Student: How does a nanobody grip a surface where greasy valine and isoleucine side chains lie among acidic and small polar ones, largely on beta strands? It has to cover the former without stranding the latter away from water. The target is a cytosolic protein from Bacillaceae.

Target sequence: MSIKQWFKKHLTNHAETSEQHWNNELQTHYFKTTKDKAFRAIEKMYENASKYDIIAKSEEHGEVSVGVKGSRKAFMVISVIMVKPYRTAIDFSVTTETPLPFDFGYSHKLIQTQYESLKKELPFLETSMAEKMEV

Starting nanobody: ELQLVESGGGLVQAGGSLTVSCAASGDTSGIYKMGWSRQAPGKERELVAEIFRGGATFYADTVKGRFTISRDNAKNTLYLQMNSLKPEDTAMYYCAARTISGGGATRHWGQGTQVTVSG

The predicted pose of the binder on its target:
Amino acid sequence: MSIKQWFKKHLTNHAETSEQHWNNELQTHYFKTTKDKAFRAIEKMYENASKYDIIAKSEEHGEVSVGVKGSRKAFMVISVIMVKPYRTAIDFSVTTETPLPFDFGYSHKLIQTQYESLKKELPFLETSMAEKMEV
Amino acid sequence: ELQLVESGGGLVQAGGSLTVSCAASGDTSGIYKMGWSRQAPGKERELVAEIFRGGATFYADTVKGRFTISRDNAKNTLYLQMNSLKPEDTAMYYCAARTISGGGATRHWGQGTQVTVSG
Repeated sequence: MSIKQWFKKHLTNHAETSEQHWNNELQTHYFKTTKDKAFRAIEKMYENASKYDIIAKSEEHGEVSVGVKGSRKAFMVISVIMVKPYRTAIDFSVTTETPLPFDFGYSHKLIQTQYESLKKELPFLETSMAEKMEV
Repeated sequence: ELQLVESGGGLVQAGGSLTVSCAASGDTSGIYKMGWSRQAPGKERELVAEIFRGGATFYADTVKGRFTISRDNAKNTLYLQMNSLKPEDTAMYYCAARTISGGGATRHWGQGTQVTVSG
């Protein structure tokens, strides 16, 4: 990890996944499942945990908003996007609620934790770098 | 193909207001997230604001309380209302969309619109 990448990870309070993310752990993850099954897995993951509050959900839009409780509060938006049958992307956008504009990598770690939990519940296919942007 | 065209940039005095727009055309049905990023000369592009299809929003700390993102779904147009502008808001403002196309969830960018805040 370069010095510049270290700063991007640790000196922000917002992290999100993307297709071309420099950190491979935050690249969009694809699962071999349907939108409906992925959405239900996400509901179950957050409904059954005391650390999380589901703030809003829309199955129509494939979107769940989740509050993270505790001493380091955060807000997460989860997007469920079926790009074709049995290839479903799950994206995260996480903002920590801090008085400072940085969280020392907590938002990154939150996303990694969510993906590890999802891999236990859904068949993981790949990260997005199959369509890597070349410069 | 999805195309994004920004407009509404210009020169404005500090403390002033400006609205930039982004018209989406082509295959817009798969858009699940849109947003604004900006890039000042010599600086990296930074995320300014995002709006998700379900209505959730994000704002960078540097613009929170001053900027408002919104979308007109009927016109497929994204807006950024910028109030209380500061010289440090001077940048090229880029529209972006995350969409389902070509078997992947990809990001598309517009050409940008210049906002210059004189102080």

Tutor: Each change has to be weighed for both shape and polar pairing. All the structures and outcomes here come from computation, not measurement. We compare each design with the best so far, the incumbent, and number residues sequentially along each chain, without an antibody scheme.

Student: Take p.Gly55Gln/p.Arg98Tyr. Gly55 in CDR2 grazes target Glu63, and Arg98 in CDR3 hydrogen-bonds to the backbone of target Thr17.

Tutor: The pair is expected to hurt badly. No reliable binding pose emerges, so there are no new contacts to interpret, and this design alone cannot divide the blame.

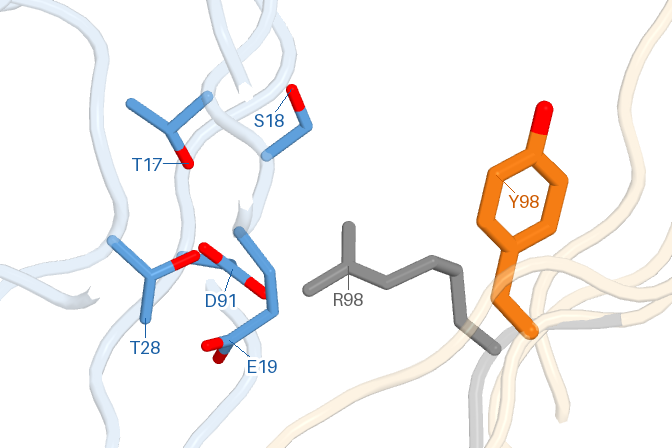
The p.Arg98Tyr change near target Thr17, Glu19 and Asp91, with the old side chain gray, the new one orange and target residues blue. Only one of the repeated predictions is pictured each time, with dashes for its possible hydrogen bonds; the description keeps to bonds found in a majority of the models.

Student: What about p.Phe52Leu? That CDR2 ring rests against target Glu63, Val77 and Ser93.

Tutor: It is expected to hurt severely, leaving the nanobody's placement uncertain. Leucine is still hydrophobic, but probably cannot cover this patch as a broad, flat ring does.

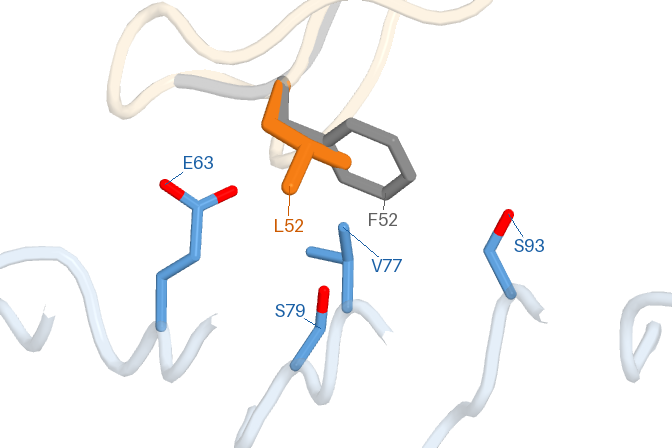
The p.Phe52Leu change, overlaid on the incumbent's pose, with target Glu63, Val77 and Ser93.

Student: And p.Phe52Ile, replacing the same ring with another shape?

Tutor: Again the change is expected to hurt greatly, with no dependable pose. Moving the branch point brings no rescue, which suggests that greasiness alone is insufficient here.

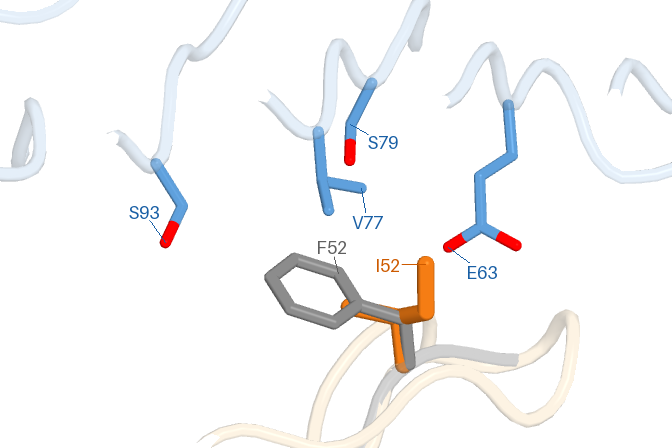
The p.Phe52Ile change, overlaid on the incumbent's pose, beside target Glu63, Val77 and Ser93.

Student: Suppose p.Arg98Tyr comes alone, replacing the arginine that bonds to the target's Thr17 backbone.

Tutor: That is expected to hurt, though less than the paired version. Tyrosine loses the hydrogen bond and only brushes target Glu16. A flexible, positive donor probably suits this acidic neighborhood better than a stiff, neutral ring.

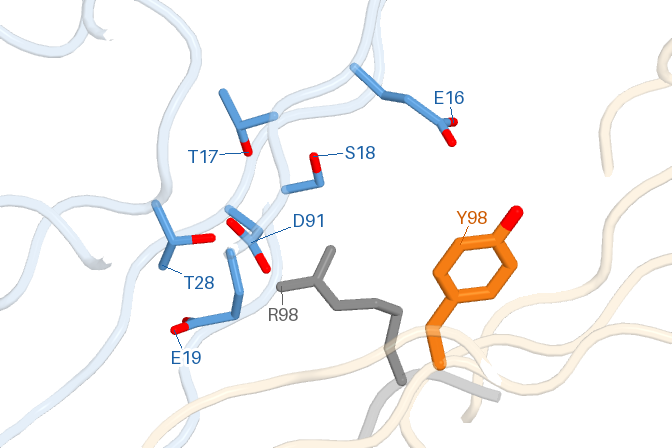
The p.Arg98Tyr change among target Glu16, Thr17, Glu19 and Asp91.

Student: In CDR2, Ala56 lies against target Val77. What does p.Ala56Gln do?

Tutor: It is expected to hurt a great deal. No trustworthy pose remains, so I can only infer that a longer, polar side chain fits poorly where a methyl group meets valine.

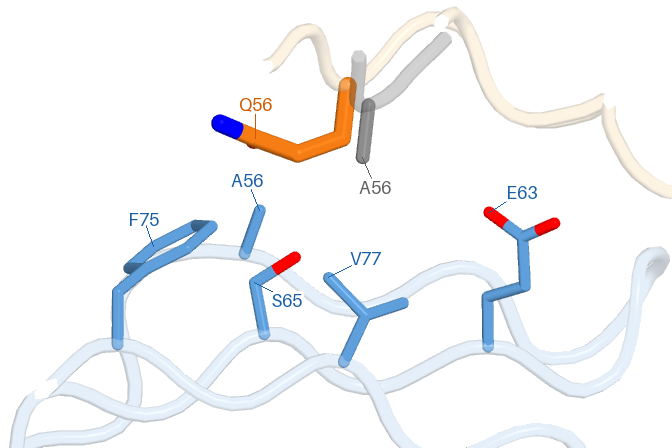
The binder's p.Ala56Gln change near target Glu63, Ser65 and Val77.

Student: Consider p.Gly54Asn/p.Ile100Phe. Gly54 in CDR2 makes a backbone hydrogen bond to target Glu63, while Ile100 in CDR3 sits on target Ile81 and Val83.

Tutor: Together they are expected to hurt heavily, and the binding geometry becomes uncertain. Both add bulk at existing contacts, so crowding is plausible, but either could be responsible.

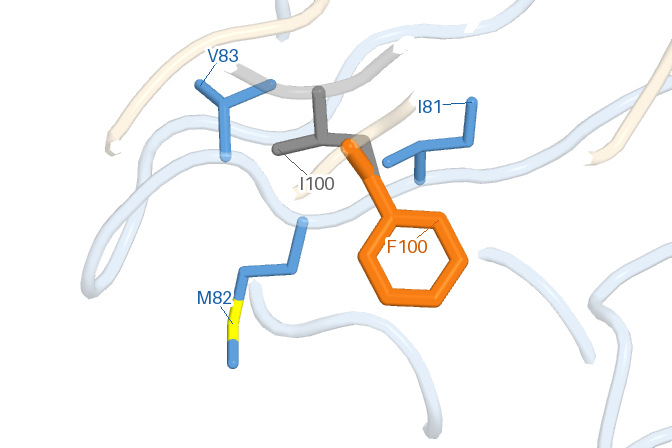
The p.Ile100Phe change beside target Ile81, Met82 and Val83.

Student: Back at the alanine touching target Val77, how does p.Ala56His fare?

Tutor: Histidine is expected to hurt badly too, and yields no convincing pose. Since an amide and a ring fare alike, limited room is the likely shared problem.

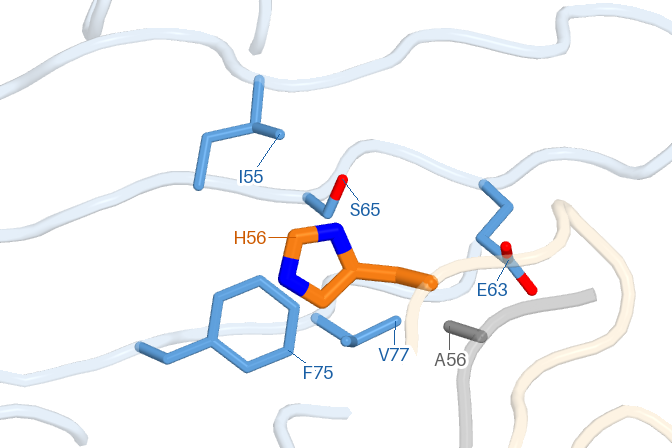
The p.Ala56His change near target Glu63, Phe75 and Val77.

Student: What of p.Phe58Asn/p.Thr106Ser? Phe58 in CDR2 leans on target His14 and Thr95, and Thr106 in CDR3 skims target Glu19.

Tutor: This design is expected to hurt binding severely, with no reliable placement. Losing the ring's broad surface is my main suspicion, although the two changes are not separated.

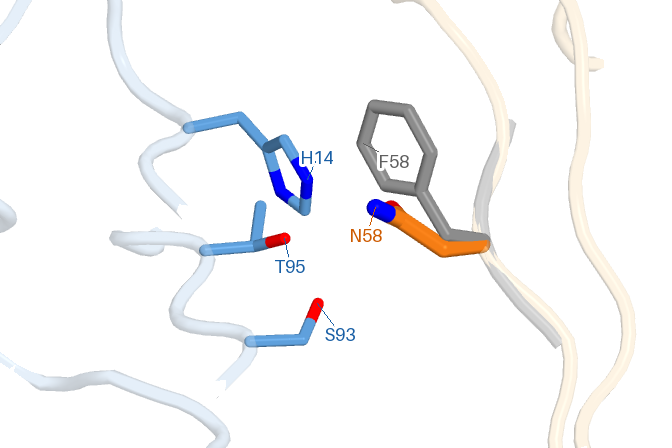
The p.Phe58Asn change, overlaid on the incumbent's pose, with target His14, Ser93 and Thr95.

Student: Tyr32 in CDR1 covers target Ser79 and Ile81 and hydrogen-bonds to target Asp91. What happens with p.Tyr32Val?

Tutor: Valine is expected to hurt, so the starting design remains the incumbent. The contact with target Ile81 survives, but the other two go. Tyrosine apparently does two jobs, with its ring supplying surface and its hydroxyl reaching the carboxylate.

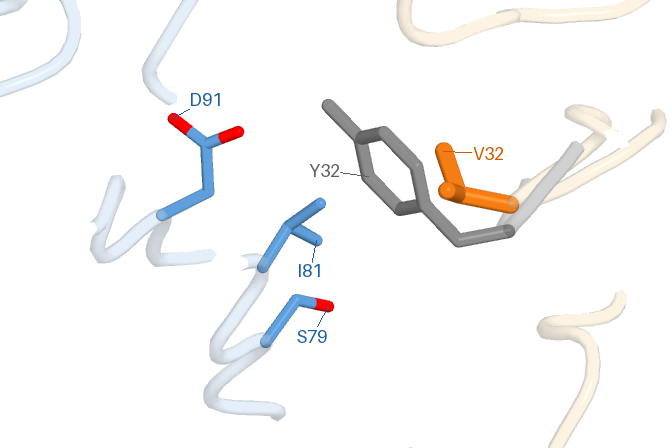
The p.Tyr32Val change facing target Ser79, Ile81 and Asp91.

Student: Take p.Lys33Arg/p.Gly103Ser. Lys33 in CDR1 forms a salt bridge with target Glu16, and Gly103 in CDR3 lightly meets target Val83 and Arg87.

Tutor: These changes are expected to help, and both carry forward into a new incumbent. Arg33 keeps the salt bridge, and Ser103 makes a backbone hydrogen bond to target Arg87. Binder Arg53 gains a backbone bond to target Glu63, while binder Phe52 and Ala56 lose their packing against target Glu63 and Val77, respectively. Arginine may pair better with the carboxylate, or serine may steady the loop, but neither can be credited separately.

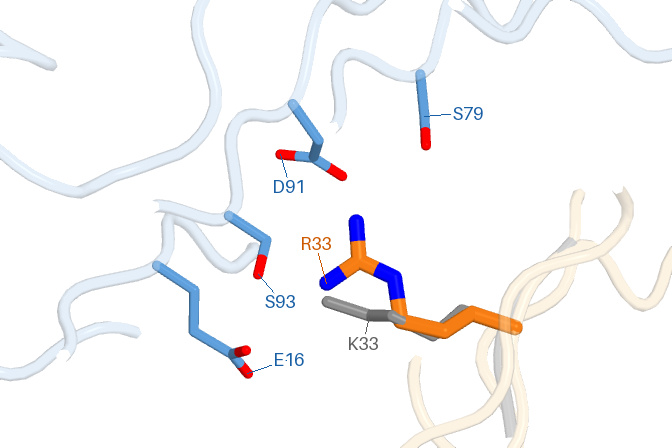
The p.Lys33Arg change near target Glu16, Asp91 and Ser93.

Student: On that incumbent, what about p.Gly104Val? This CDR3 glycine has only glancing contact with target Tyr30 and Val83.

Tutor: It is expected to hurt. Valine merely grazes those residues and target Arg87, although binder Ser103 now settles against target Lys84. The contacts do not explain the setback.

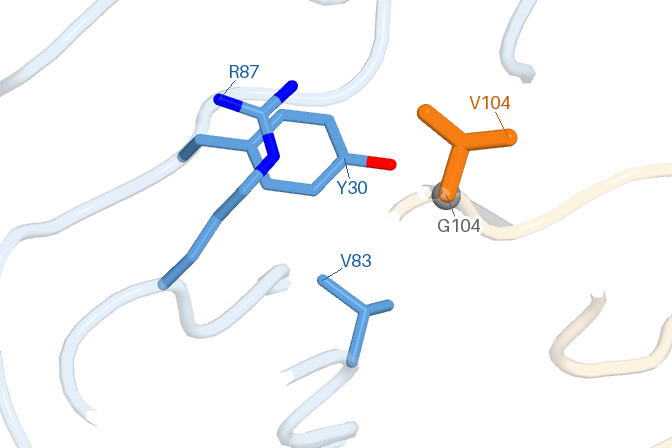
The p.Gly104Val change beside target Tyr30, Val83 and Arg87.

Student: And p.Gly54Asn by itself, at the glycine whose backbone bonds to target Glu63?

Tutor: Asparagine is expected to hurt, even though it keeps that bond and adds one to target Ser65. Perhaps the turn prefers glycine's backbone freedom, or the new bond fails to repay the cost of stripping water from the amide.

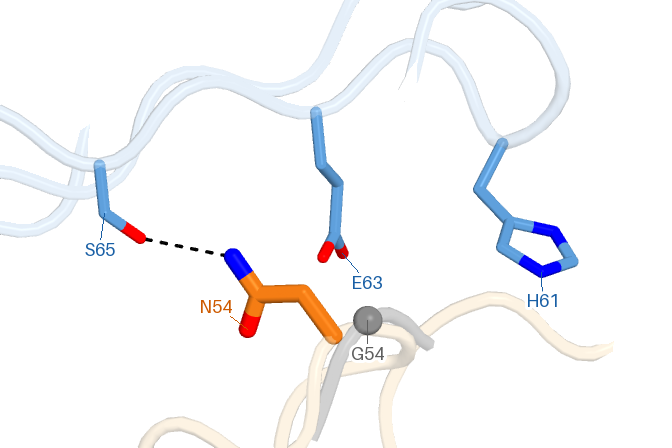
The p.Gly54Asn change with target His61, Glu63 and Ser65.

Student: How about p.Phe58Gln, replacing the ring that lies on target His14 and Thr95?

Tutor: This is also expected to hurt. Glutamine lies against target Phe75 and Val77 and hydrogen-bonds to target Thr95 and to both the side chain and backbone of target Ser93. Elsewhere, binder Leu47 gains packing with target His14, and target Glu63 gains packing from binder Phe52 and a backbone bond from binder Ala56. Binder Ala105 loses its backbone bond to target Tyr30. The added polar contacts apparently cannot replace an aromatic surface.

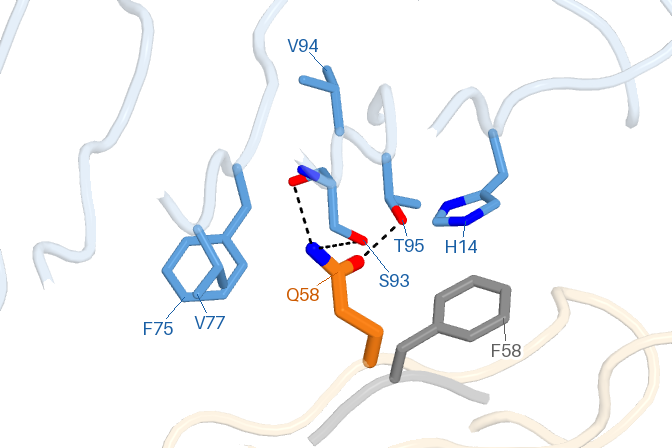
The p.Phe58Gln change among target His14, Phe75, Val77, Ser93 and Thr95.

Student: Ala105 in CDR3 touches target Glu19 and has that backbone bond to target Tyr30. What does p.Ala105Ile do?

Tutor: Isoleucine is expected to help, and it joins the incumbent. It stays against target Glu19 but gives up the hydrogen bond. Meanwhile binder Phe52 regains target Glu63, and binder Ser103 rests on target Lys84. The larger, branched side chain may seat the loop better, though its own contacts do not show why.

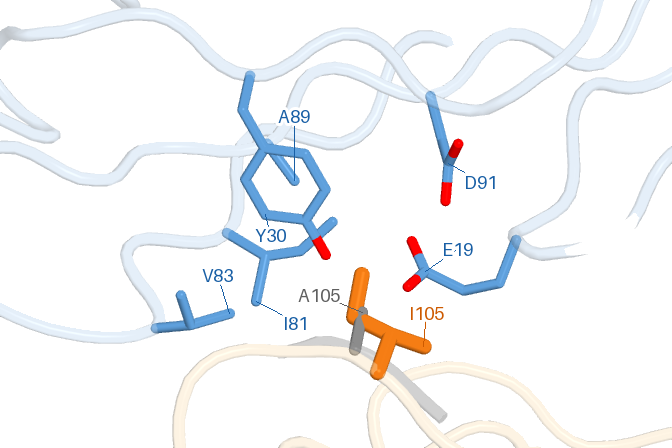
The p.Ala105Ile change near target Glu19, Tyr30, Ile81 and Val83.

Student: Consider p.Phe52Tyr/p.Ile105Tyr. Phe52 covers target Glu63, Val77 and Ser93, and Ile105 meets target Glu19.

Tutor: The combination is expected to hurt greatly, and no credible pose results. A buried hydroxyl at binder position 52 or excess bulk at 105 could be the cause, but this design cannot distinguish them.

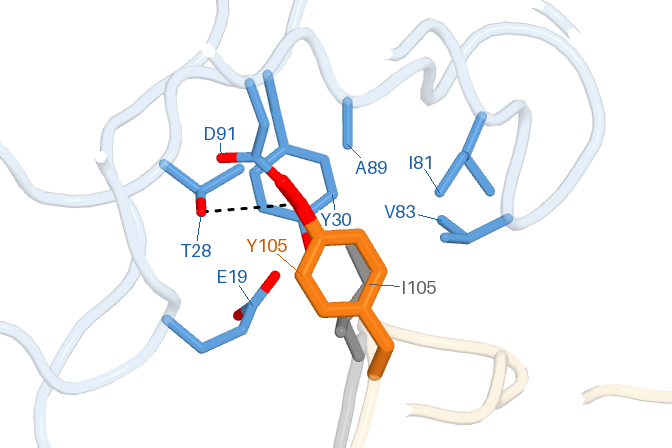
The p.Ile105Tyr change near target Glu19, Tyr30 and Ile81.

Student: What about p.Gly104Leu? In this incumbent, the glycine just brushes target Glu19, Tyr30 and Val83.

Tutor: It is expected to make little difference, so the incumbent stays. Leucine finds no lasting partner. Binder Ile105 gains target Ile81 and Val83, but binder Tyr32, Phe52 and Ser103 lose their contacts with target Ser79, Glu63 and Arg87, respectively. Those shifts may cancel. Since leucine is tolerated, valine's trouble may be its branching next to the backbone, although the two are tried on different incumbents.

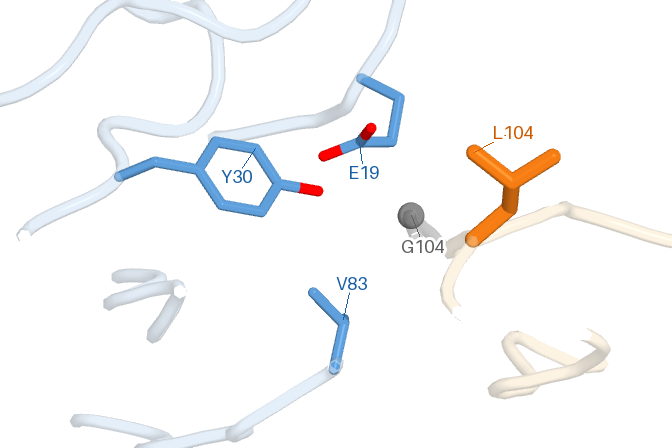
The p.Gly104Leu change beside target Glu19, Tyr30 and Val83.

Student: Take p.Phe52Leu/p.Ser103Gly. Phe52 sits on target Glu63, Val77 and Ser93, while Ser103 touches target Lys84 and has a backbone bond to target Arg87.

Tutor: These are expected to hurt badly. Leucine keeps target Glu63 and Val77 but misses Ser93, and glycine keeps the bond to target Arg87 but misses Lys84. Binder Phe58 picks up target Phe75, Val77 and Ser93, while binder Tyr32, Arg33 and Asp61 lose target Ser79, Glu16 and Asn13, respectively. The interface seems to shift. Leucine is the likelier culprit, given its earlier effect alone, but glycine may contribute.

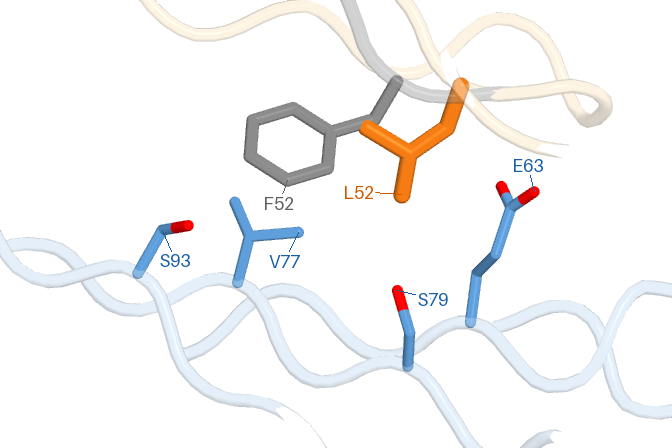
The p.Phe52Leu change facing target Glu63, Val77, Ser79 and Ser93.

Student: Which design comes out best overall?

Tutor: The one carrying p.Lys33Arg/p.Gly103Ser/p.Ala105Ile. Together these changes are expected to help greatly relative to the start, and the interface is predicted with confidence.

Final nanobody: ELQLVESGGGLVQAGGSLTVSCAASGDTSGIYRMGWSRQAPGKERELVAEIFRGGATFYADTVKGRFTISRDNAKNTLYLQMNSLKPEDTAMYYCAARTISGSGITRHWGQGTQVTVSG

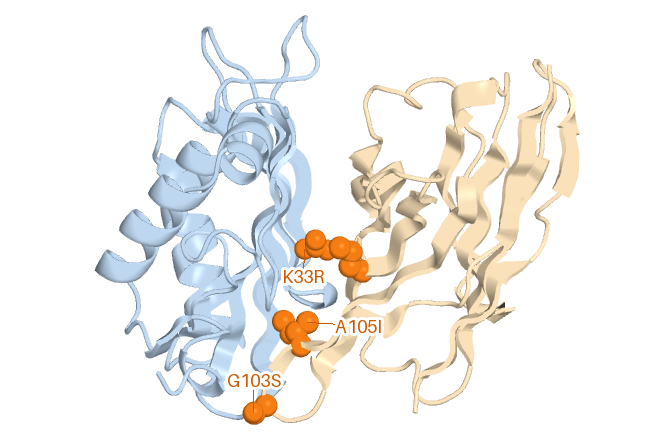
The whole final complex, with the target pale blue, the binder pale orange and the side chains that differ from the start as orange spheres.

Student: So what does this target want from a binder?

Tutor: The predictions favor aromatic rings over its strands: binder Phe52 on target Glu63, Val77 and Ser93, binder Phe58 on target His14, and binder Tyr32 on target Ser79 and Ile81, with a hydrogen bond to target Asp91. They also favor positive partners for the acids. In the final model, binder Arg33 pairs with target Glu16, and binder Arg98 pairs with target Glu16 and Asp91 while bonding to the target's Thr17 backbone.

In CDR3, the favored design puts Ile100 on target Ile81 and Val83, Ile105 on target Glu19, and Ser103 by target Lys84 and Arg87, though the serine's benefit is seen only together with Arg33. In CDR2, the predictions favor keeping Gly54 and Ala56 small.

They argue against aliphatic replacements at binder positions 32 and 52, amides at 58, tyrosine at 98 and valine at 104. They also caution against judging a change by its added hydrogen bonds, since fit and nonpolar coverage appear to matter at least as much on this surface.